Designing a minibinder against FliW

A phenylalanine juts from a helix of the Bacillus flagellar assembly protein FliW, beside a hydrophobic patch edged with loops and charged side chains. This is the target site for a 72-residue minibinder.

Target sequence: MMKLVTKYHGKIEIEQSEVIHFPKGIPAFEEEQEFILLQLTDEKIYYILQSVKTPDLGFVVTDPFLFFKDYDFQLDESTVKALDLKSPTDVKILTIVSVRDPFSNSTANLQAPIVINANKNRAKQVVLNVENYHTKHRLFNEIPVGSEG

Starting binder: NEPYRFTPEFMYKANLQLFLERFSRKYGEPDLTAEEVLEEIRRRGQDEILELFEDFLKNGSVNFDRLMELLQ

Structure prediction before any mutation:
């Protein structure tokens, strides 16, 4: 067990094995190389990706495949190698949520998913080169496009 | 390149495989299919797990993390 101080969750205890390592950090936060996922709701839909060393640094994240039925991307070989991925079933995908008031206006960054090797707890934020994915896609009231089959 | 493509369908199948594996491990029942797991859950009287697993199979719902928690 290790103890952390966090801005929104206060003092918490976590297992060292829960720490997720970002070898290159996150864009604009390259010095932040250790994060943990903290549950925001009992339903486990939203989490905070909390910096281990910086108490007031955290990103609200969610699983984009719960909200975006057409989300579809492929990892390049450099990412597979950097994360030491052995199987696609080792992968957890999260996207950063820009929280708005009201929450129903909140958006997800589909352009840059966070890709986690769940077996090694190693992760990277990956920028996708797909024309239709942007930094702000609404989580709610999205208009379906060709998904009614 | 194709092996590392992620879609809602892929994630559903990966989650299903994970649940089936964890159920088999917990109850010592190797290589059960989804239908066999449903029958075993029903036989054991595990009503909340049954409801969530049936919902998962039908809808691929957000309840998967809750389902895995209950299996623990």
């Amino acid at each position: 067990m290790m103890k952390l101080v966090t801005k929104y969750h206060g003092k918490i205890e976590i297992e060292q094995s829960e720490v997720i390592h970002f070898p290159k950090g996150i864009p604009a936060f390259e010095e932040e190389q250790e994060f943990i996922l903290l549950q925001l709701t009992d339903e486990k839909i939203y989490y905070i990706l909390q910096s281990v060393k910086t108490p007031d640094l955290g990103f609200v994240v969610t699983d984009p495949f719960l909200f975006f039925k057409d989300y579809d991307f492929q990892l390049d070989e450099s990412t597979v190698k950097a994360l030491d991925l052995k199987s696609p079933t080792d992968v957890k995908i999260l996207t950063i949520v820009s929280v708005r008031d009201p929450f129903s206006n909140s958006t997800a960054n589909l352009q840059a998913p966070i890709v986690i090797n769940a077996n090694k707890n190693r992760a990277k934020q990956v920028v996708l080169n797909v024309e239709n994915y942007h930094t702000k896609h609404r989580l709610f009231n999205e208009i379906p496009v060709g998904s009614e089959g | 390149n194709e092996p590392y493509r992620f879609t809602p369908e892929f994630m559903y199948k990966a989650n299903l495989q994970l649940f089936l594996e964890r159920f088999s491990r917990k109850y010592g029942e190797p290589d059960l299919t989804a239908e066999e797991v449903l029958e075993e859950i029903r036989r054991r009287g595990q009503d909340e797990i049954l409801e969530l697993f049936e919902d998962f199979l039908k809808n691929g719902s957000v309840n998967f993390d809750r389902l895995m928690e209950l299996l623990q």

That phenylalanine is the target's F65, and the binder's F6, P8 and M11 gather around it. The binder's opening loop pairs backbone to backbone with target F73 and L75, while its fourth helix meets target K44 and Y47. Every structure and outcome here comes from computation, with nothing measured in an assay.

1. Would the T7→R variant be predicted to bind better or worse than the starting design? Worse. The binder's T7 lies against target D72, just before helix 1, and with arginine the binder cannot be placed reliably. Threonine in such a position often caps a helix, a role that arginine may fill poorly.

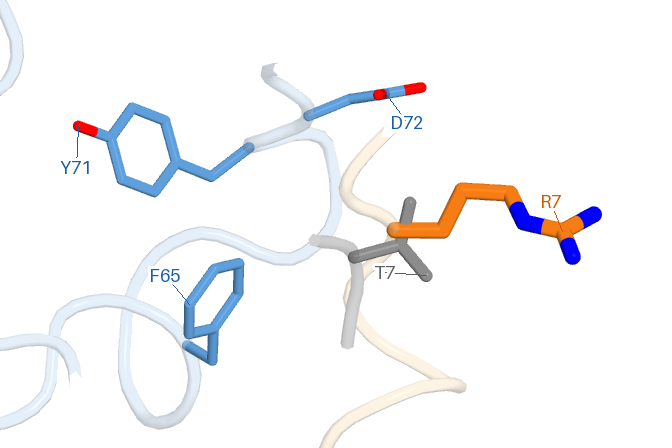
T7→R laid onto the earlier pose, with the old side chain gray, the new one orange and target F65, Y71 and D72 blue. Dashes in these pictures mark polar contacts in a single prediction; only those that persist from model to model count as bonds in the text.

2. Is it true that N1→S/E2→T would leave predicted binding unaffected? Yes, essentially. At the binder's tip, N1 only grazes target E77 and serine finds no lasting partner; E2 has none either, and threonine just brushes target P88. These positions seem peripheral, and the starting design remains the running best.

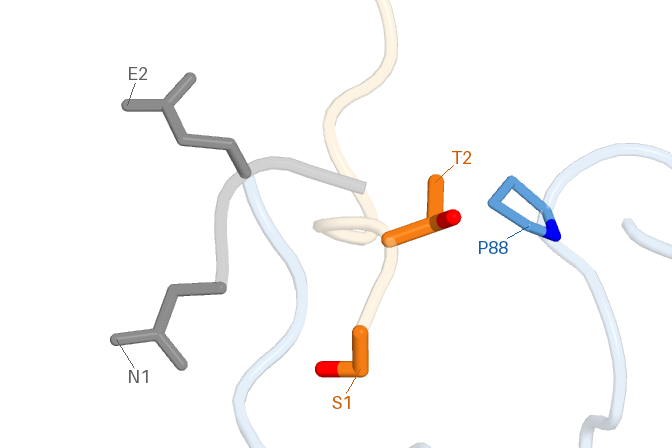
N1→S/E2→T near target P88, with the old binder laid onto the new pose.

3. Could F6→E cost the binder some of its grip? Yes, the modelled grip loosens. From the opening loop, F6 nestles among target F65, F73, L75, P88 and V91. The glutamate variant has no dependable pose, probably because burying a charge among these nonpolar groups is costly.

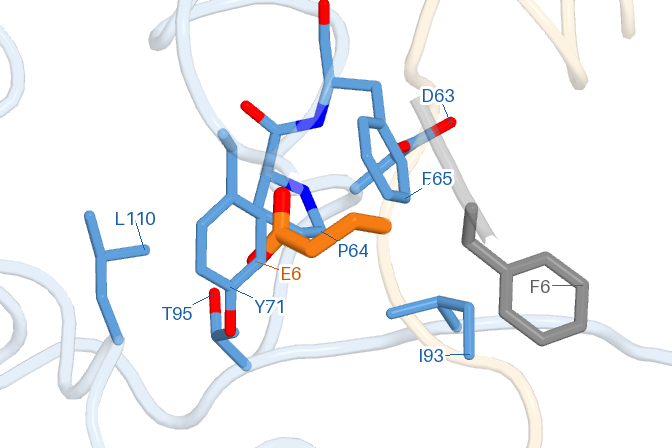
F6→E laid onto the earlier pose, with target residues including F65, Y71 and I93.

4. True or false: would F6→M cost the binder some of its binding? False; predicted binding rises greatly. Methionine keeps the backbone hydrogen bond to target F73 and still touches F73 and L75, but trades F65, P88 and V91 for I93. Binder Y4 gains a backbone hydrogen bond to target Q74 and exchanges P88 for V91; binder A14 meets target P88, and binder R5 leaves Q74. A flexible hydrophobic chain may let the loop seat better than a rigid ring does. This variant becomes the running best.

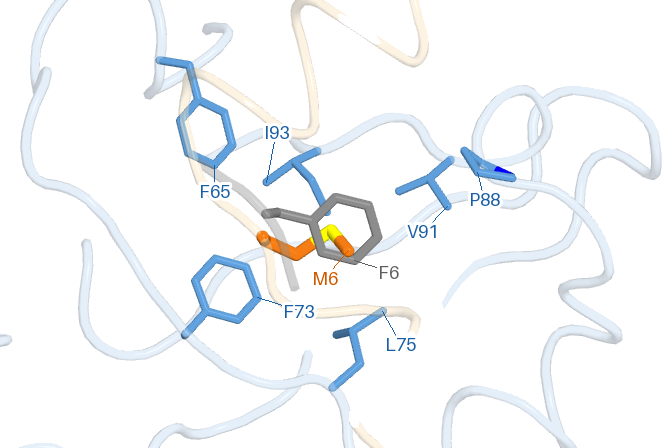
F6→M among target F65, F73, L75, P88, V91 and I93.

5. Would F10→Y/D65→V bind better or worse than the running best? Worse, by prediction. Either ring at binder position 10, in helix 1, rests on target P88. In helix 4, valine stays against target K44 but loses aspartate's hydrogen bond to Y47 and salt bridge with K92. Those losses are a plausible cause, though this round cannot separate the two replacements.

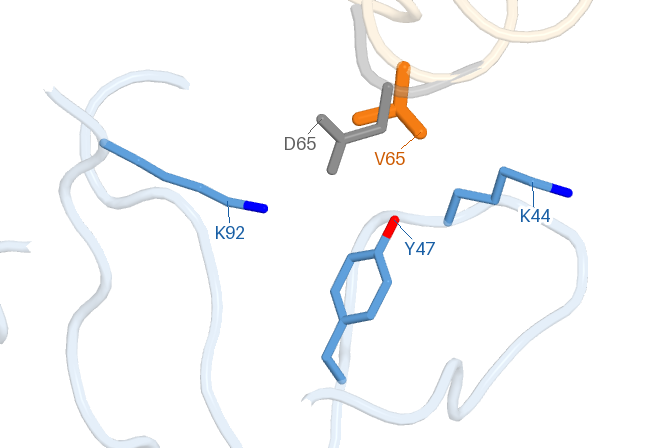
D65→V beside target K44, Y47 and K92.

6. Is it true that Y4→W/V62→G would leave binding unaffected? No, computed binding rises. Tryptophan gives up tyrosine's hydrogen bonds to the backbone of target L85 and S87, but keeps the backbone bonds to Q74 and L75 and adds K86 to its neighbours L75, V80, L85, S87 and V91. Binder F10 also reaches target V91. Loop position 62 only skims target L66 before and after. The broader ring may explain the gain, but neither replacement is tested alone, and both are carried forward.

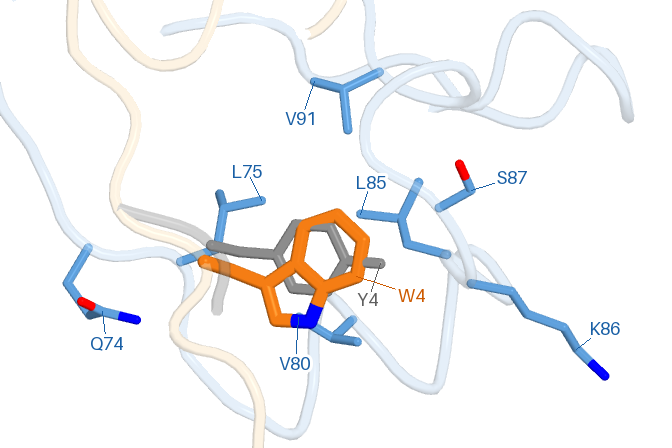
Y4→W with target Q74, L75, V80, L85, K86, S87 and V91.

7. Could A14→L weaken the binder's hold? Yes, the predicted hold weakens sharply. In helix 1, A14 sits against target P88, and the leucine variant yields no trustworthy placement. The likely reason is that a gap suited to a methyl group cannot take a large branched chain.

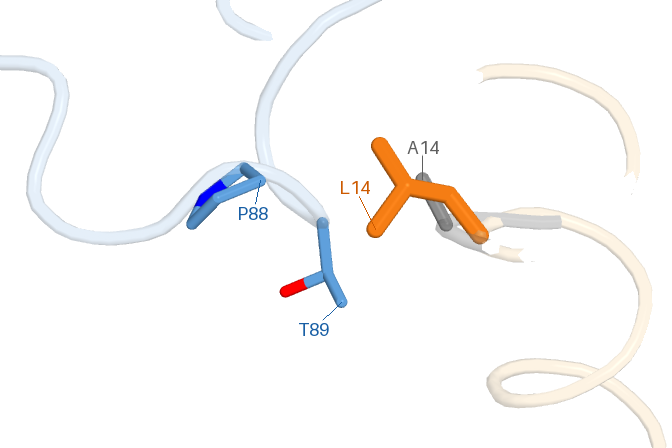
A14→L beside target P88 and T89.

8. True or false: would T7→Y cost some binding? True, and the predicted loss is large. Threonine's contact with target D72 gives way to an uncertain pose. As with arginine, a bulky side chain may disrupt the turn from the loop into helix 1.

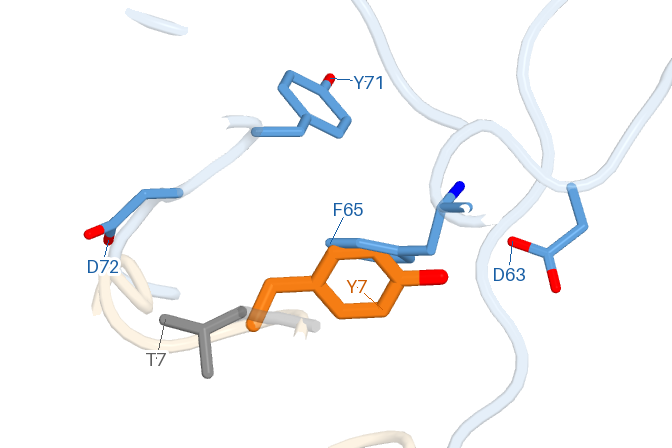
T7→Y laid onto the earlier pose, near target D63, F65, Y71 and D72.

9. Would P8→L be expected to bind better or worse than the running best? Far worse. P8 begins helix 1 and presses against target F65 and K69; with leucine, no clear binding arrangement emerges. Leucine is also nonpolar, so proline's compact shape or its restraint on the backbone probably matters.

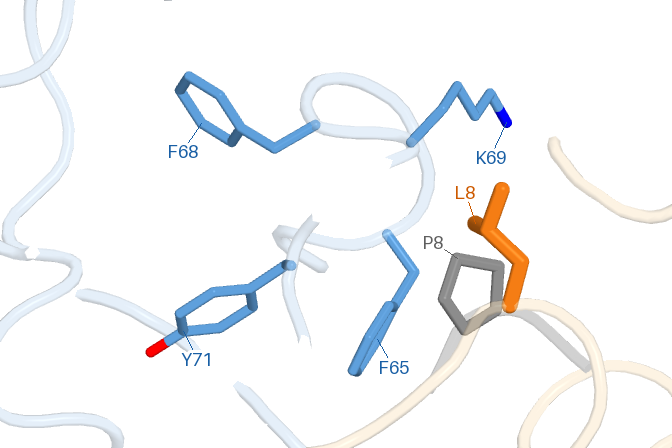
P8→L laid onto the earlier pose, near target F65, F68, K69 and Y71.

10. Is it true that R5→Y would make no difference to binding? No, predicted binding drops steeply. R5, in the opening loop, forms a salt bridge with target D72, and the variant cannot be positioned with confidence. Neutral tyrosine cannot supply that charge pairing, which may help hold the loop in register.

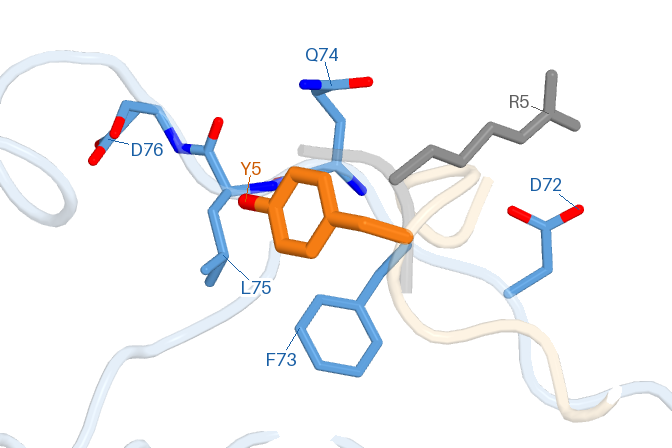
R5→Y laid onto the earlier pose, along target D72 through D76.

11. Could D65→E cost the binder some grip? No, the modelled grip stays about as before. The longer acid keeps the salt bridge with target K92 while losing the Y47 hydrogen bond and the K44 contact. Together with round 5, this suggests that charge counts for more here than exact geometry. The running best keeps D65.

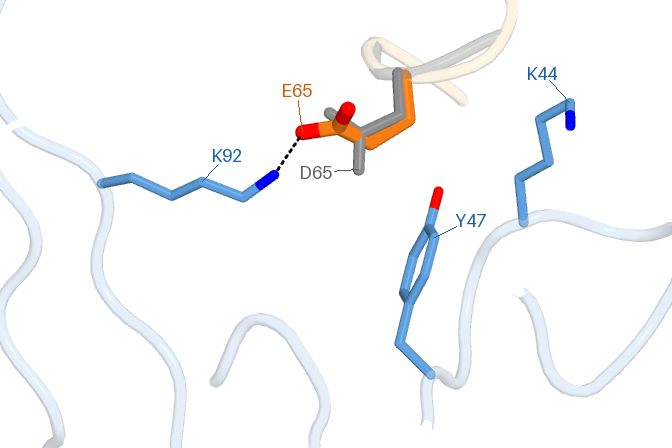
D65→E beside target K44, Y47 and K92.

12. True or false: would T7→S sacrifice some binding? False; predicted binding is retained. Where threonine rests on target D72, serine only brushes F65, Y71 and D72, and binder R5 now lies against D72 as well. Both side chains are small and carry a hydroxyl, which fits the idea of a helix cap. T7 stays in the running best.

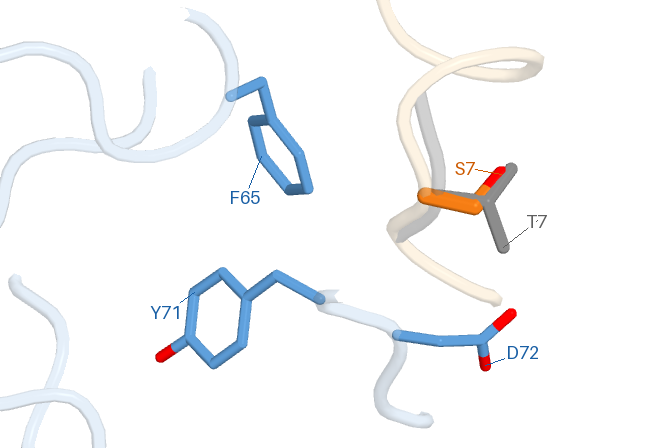
T7→S near target F65, Y71 and D72.

13. Would F10→M/M11→V bind better or worse than the running best? Far worse, as computed. Binder position 10 loses its hold on target P88 and V91, and the shorter valine at 11 keeps F65 but misses V91. Binder W4 loses its backbone bond to target Q74, and binder E69 no longer lies against K44. New contacts from binder M6 to target V91 and binder A14 to target T89 do not compensate. Helix 1 seems to cover the patch less well, though the blame cannot be divided.

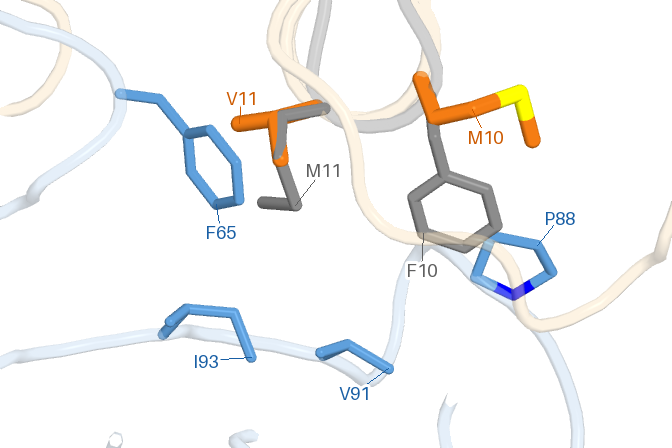
F10→M/M11→V with target F65, P88, V91 and I93.

14. Is it true that M11→Q/E69→L would leave binding unchanged? No, it is predicted to drop. Glutamine keeps target F65 but loses V91, while leucine in helix 4 forfeits the salt bridge with target K44 and scarcely reaches it. Binder R5 settles against target D72. The lost hydrophobic contact, the lost charge pair or both could be responsible.

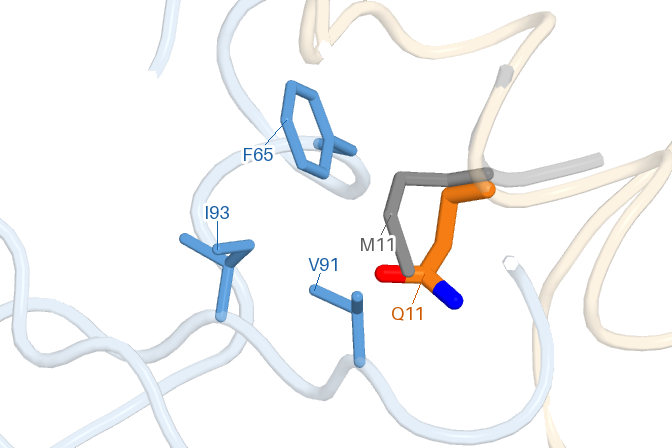
M11→Q with target F65, V91 and I93.

15. Could R5→Y/F10→M loosen the binder's grip? Yes, the predicted grip loosens greatly. The replacements remove the arginine that pairs with target D72 and the ring that covers P88 and V91, and no reliable pose results. R5→Y does severe damage alone in round 10, so little can be concluded about position 10.

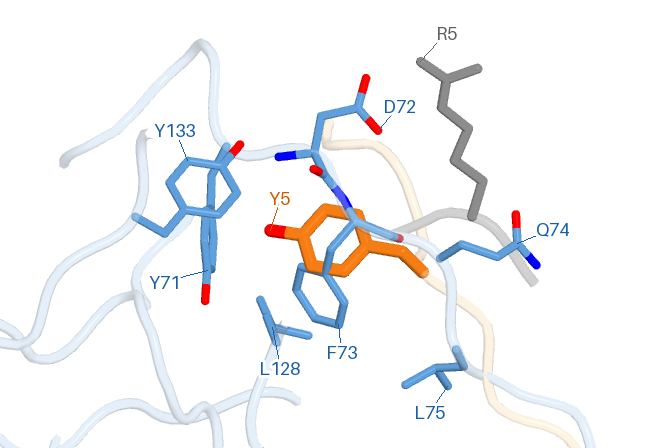
R5→Y laid onto the earlier pose, with target residues including D72, F73 and Q74.

16. True or false: would G62→A cost some binding? False; computed binding holds about level. Glycine hardly meets target L66, whereas alanine fits against I45 and L66. However, binder N63 loses its hydrogen bond to the backbone of target E43, so gain and loss may cancel. The running best keeps G62.

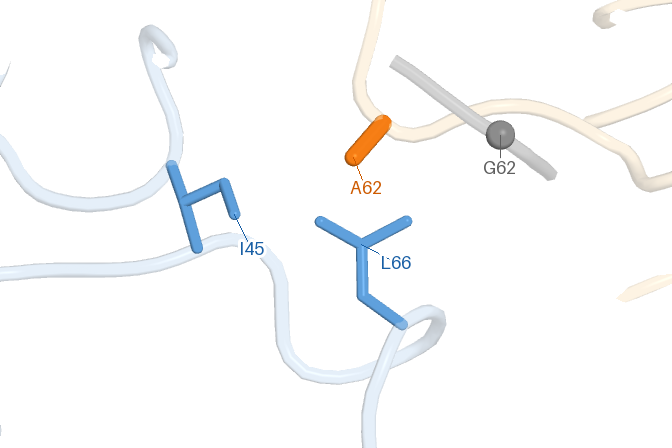
G62→A beside target I45 and L66.

17. Would T7→A be predicted to bind better or worse than the running best? Far worse. Threonine leans on target D72, while the alanine variant has no settled pose. Alanine differs from the tolerated serine only in lacking the hydroxyl, so small size is apparently not enough. Helix capping would fit all the replacements tried here, but remains an inference.

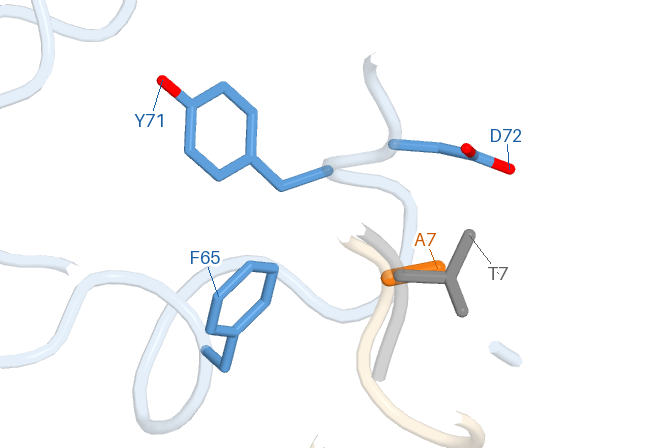
T7→A near target F65, Y71 and D72.

18. Is it true that R66→M would leave binding unaffected? No, predicted binding rises. In helix 4, arginine only grazes target K44, while methionine lies along E43 and K44, and binder D65 gives up its own contact with K44. Methionine probably relieves repulsion from the lysine and fits against the nonpolar stems of these side chains. The replacement is kept.

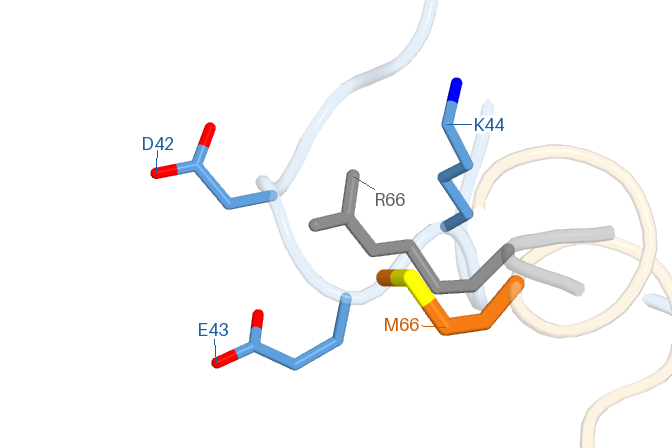
R66→M beside target D42, E43 and K44.

The overall best design carries Y4→W/F6→M/V62→G/R66→M. Its interface is modelled with confidence, and it is predicted to bind far better than the start.

Final binder: NEPWRMTPEFMYKANLQLFLERFSRKYGEPDLTAEEVLEEIRRRGQDEILELFEDFLKNGSGNFDMLMELLQ

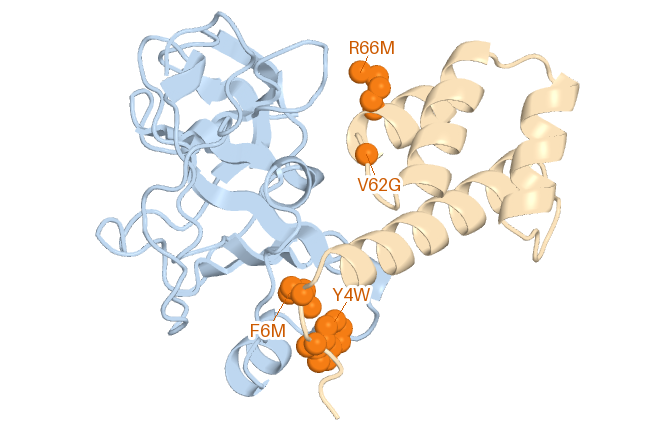
The final complex, with the target pale blue, the binder pale orange and the side chains that differ from the start as orange spheres.

The predictions favor a binder whose opening loop pairs with the backbone of target F73 and L75. That loop does best with a large aromatic at position 4, arginine at 5 facing target D72, flexible hydrophobic methionine at 6, and threonine or serine at 7. In helix 1, they favor proline at 8 against target F65 and a small residue at 14 against target P88. Binder F10 and M11 also appear worth keeping, although they are only changed in paired replacements.

Around target K44 and K92, the predictions favor an acid at binder position 65, methionine over arginine at 66 and, less certainly, glutamate at 69. Binder positions 1 and 2 tolerate the changes tried, and 62 accepts glycine or alanine. They disfavor an acid at 6, tyrosine in place of R5, loss of the small hydroxyl side chain at 7, and leucine's bulk at 8 or 14.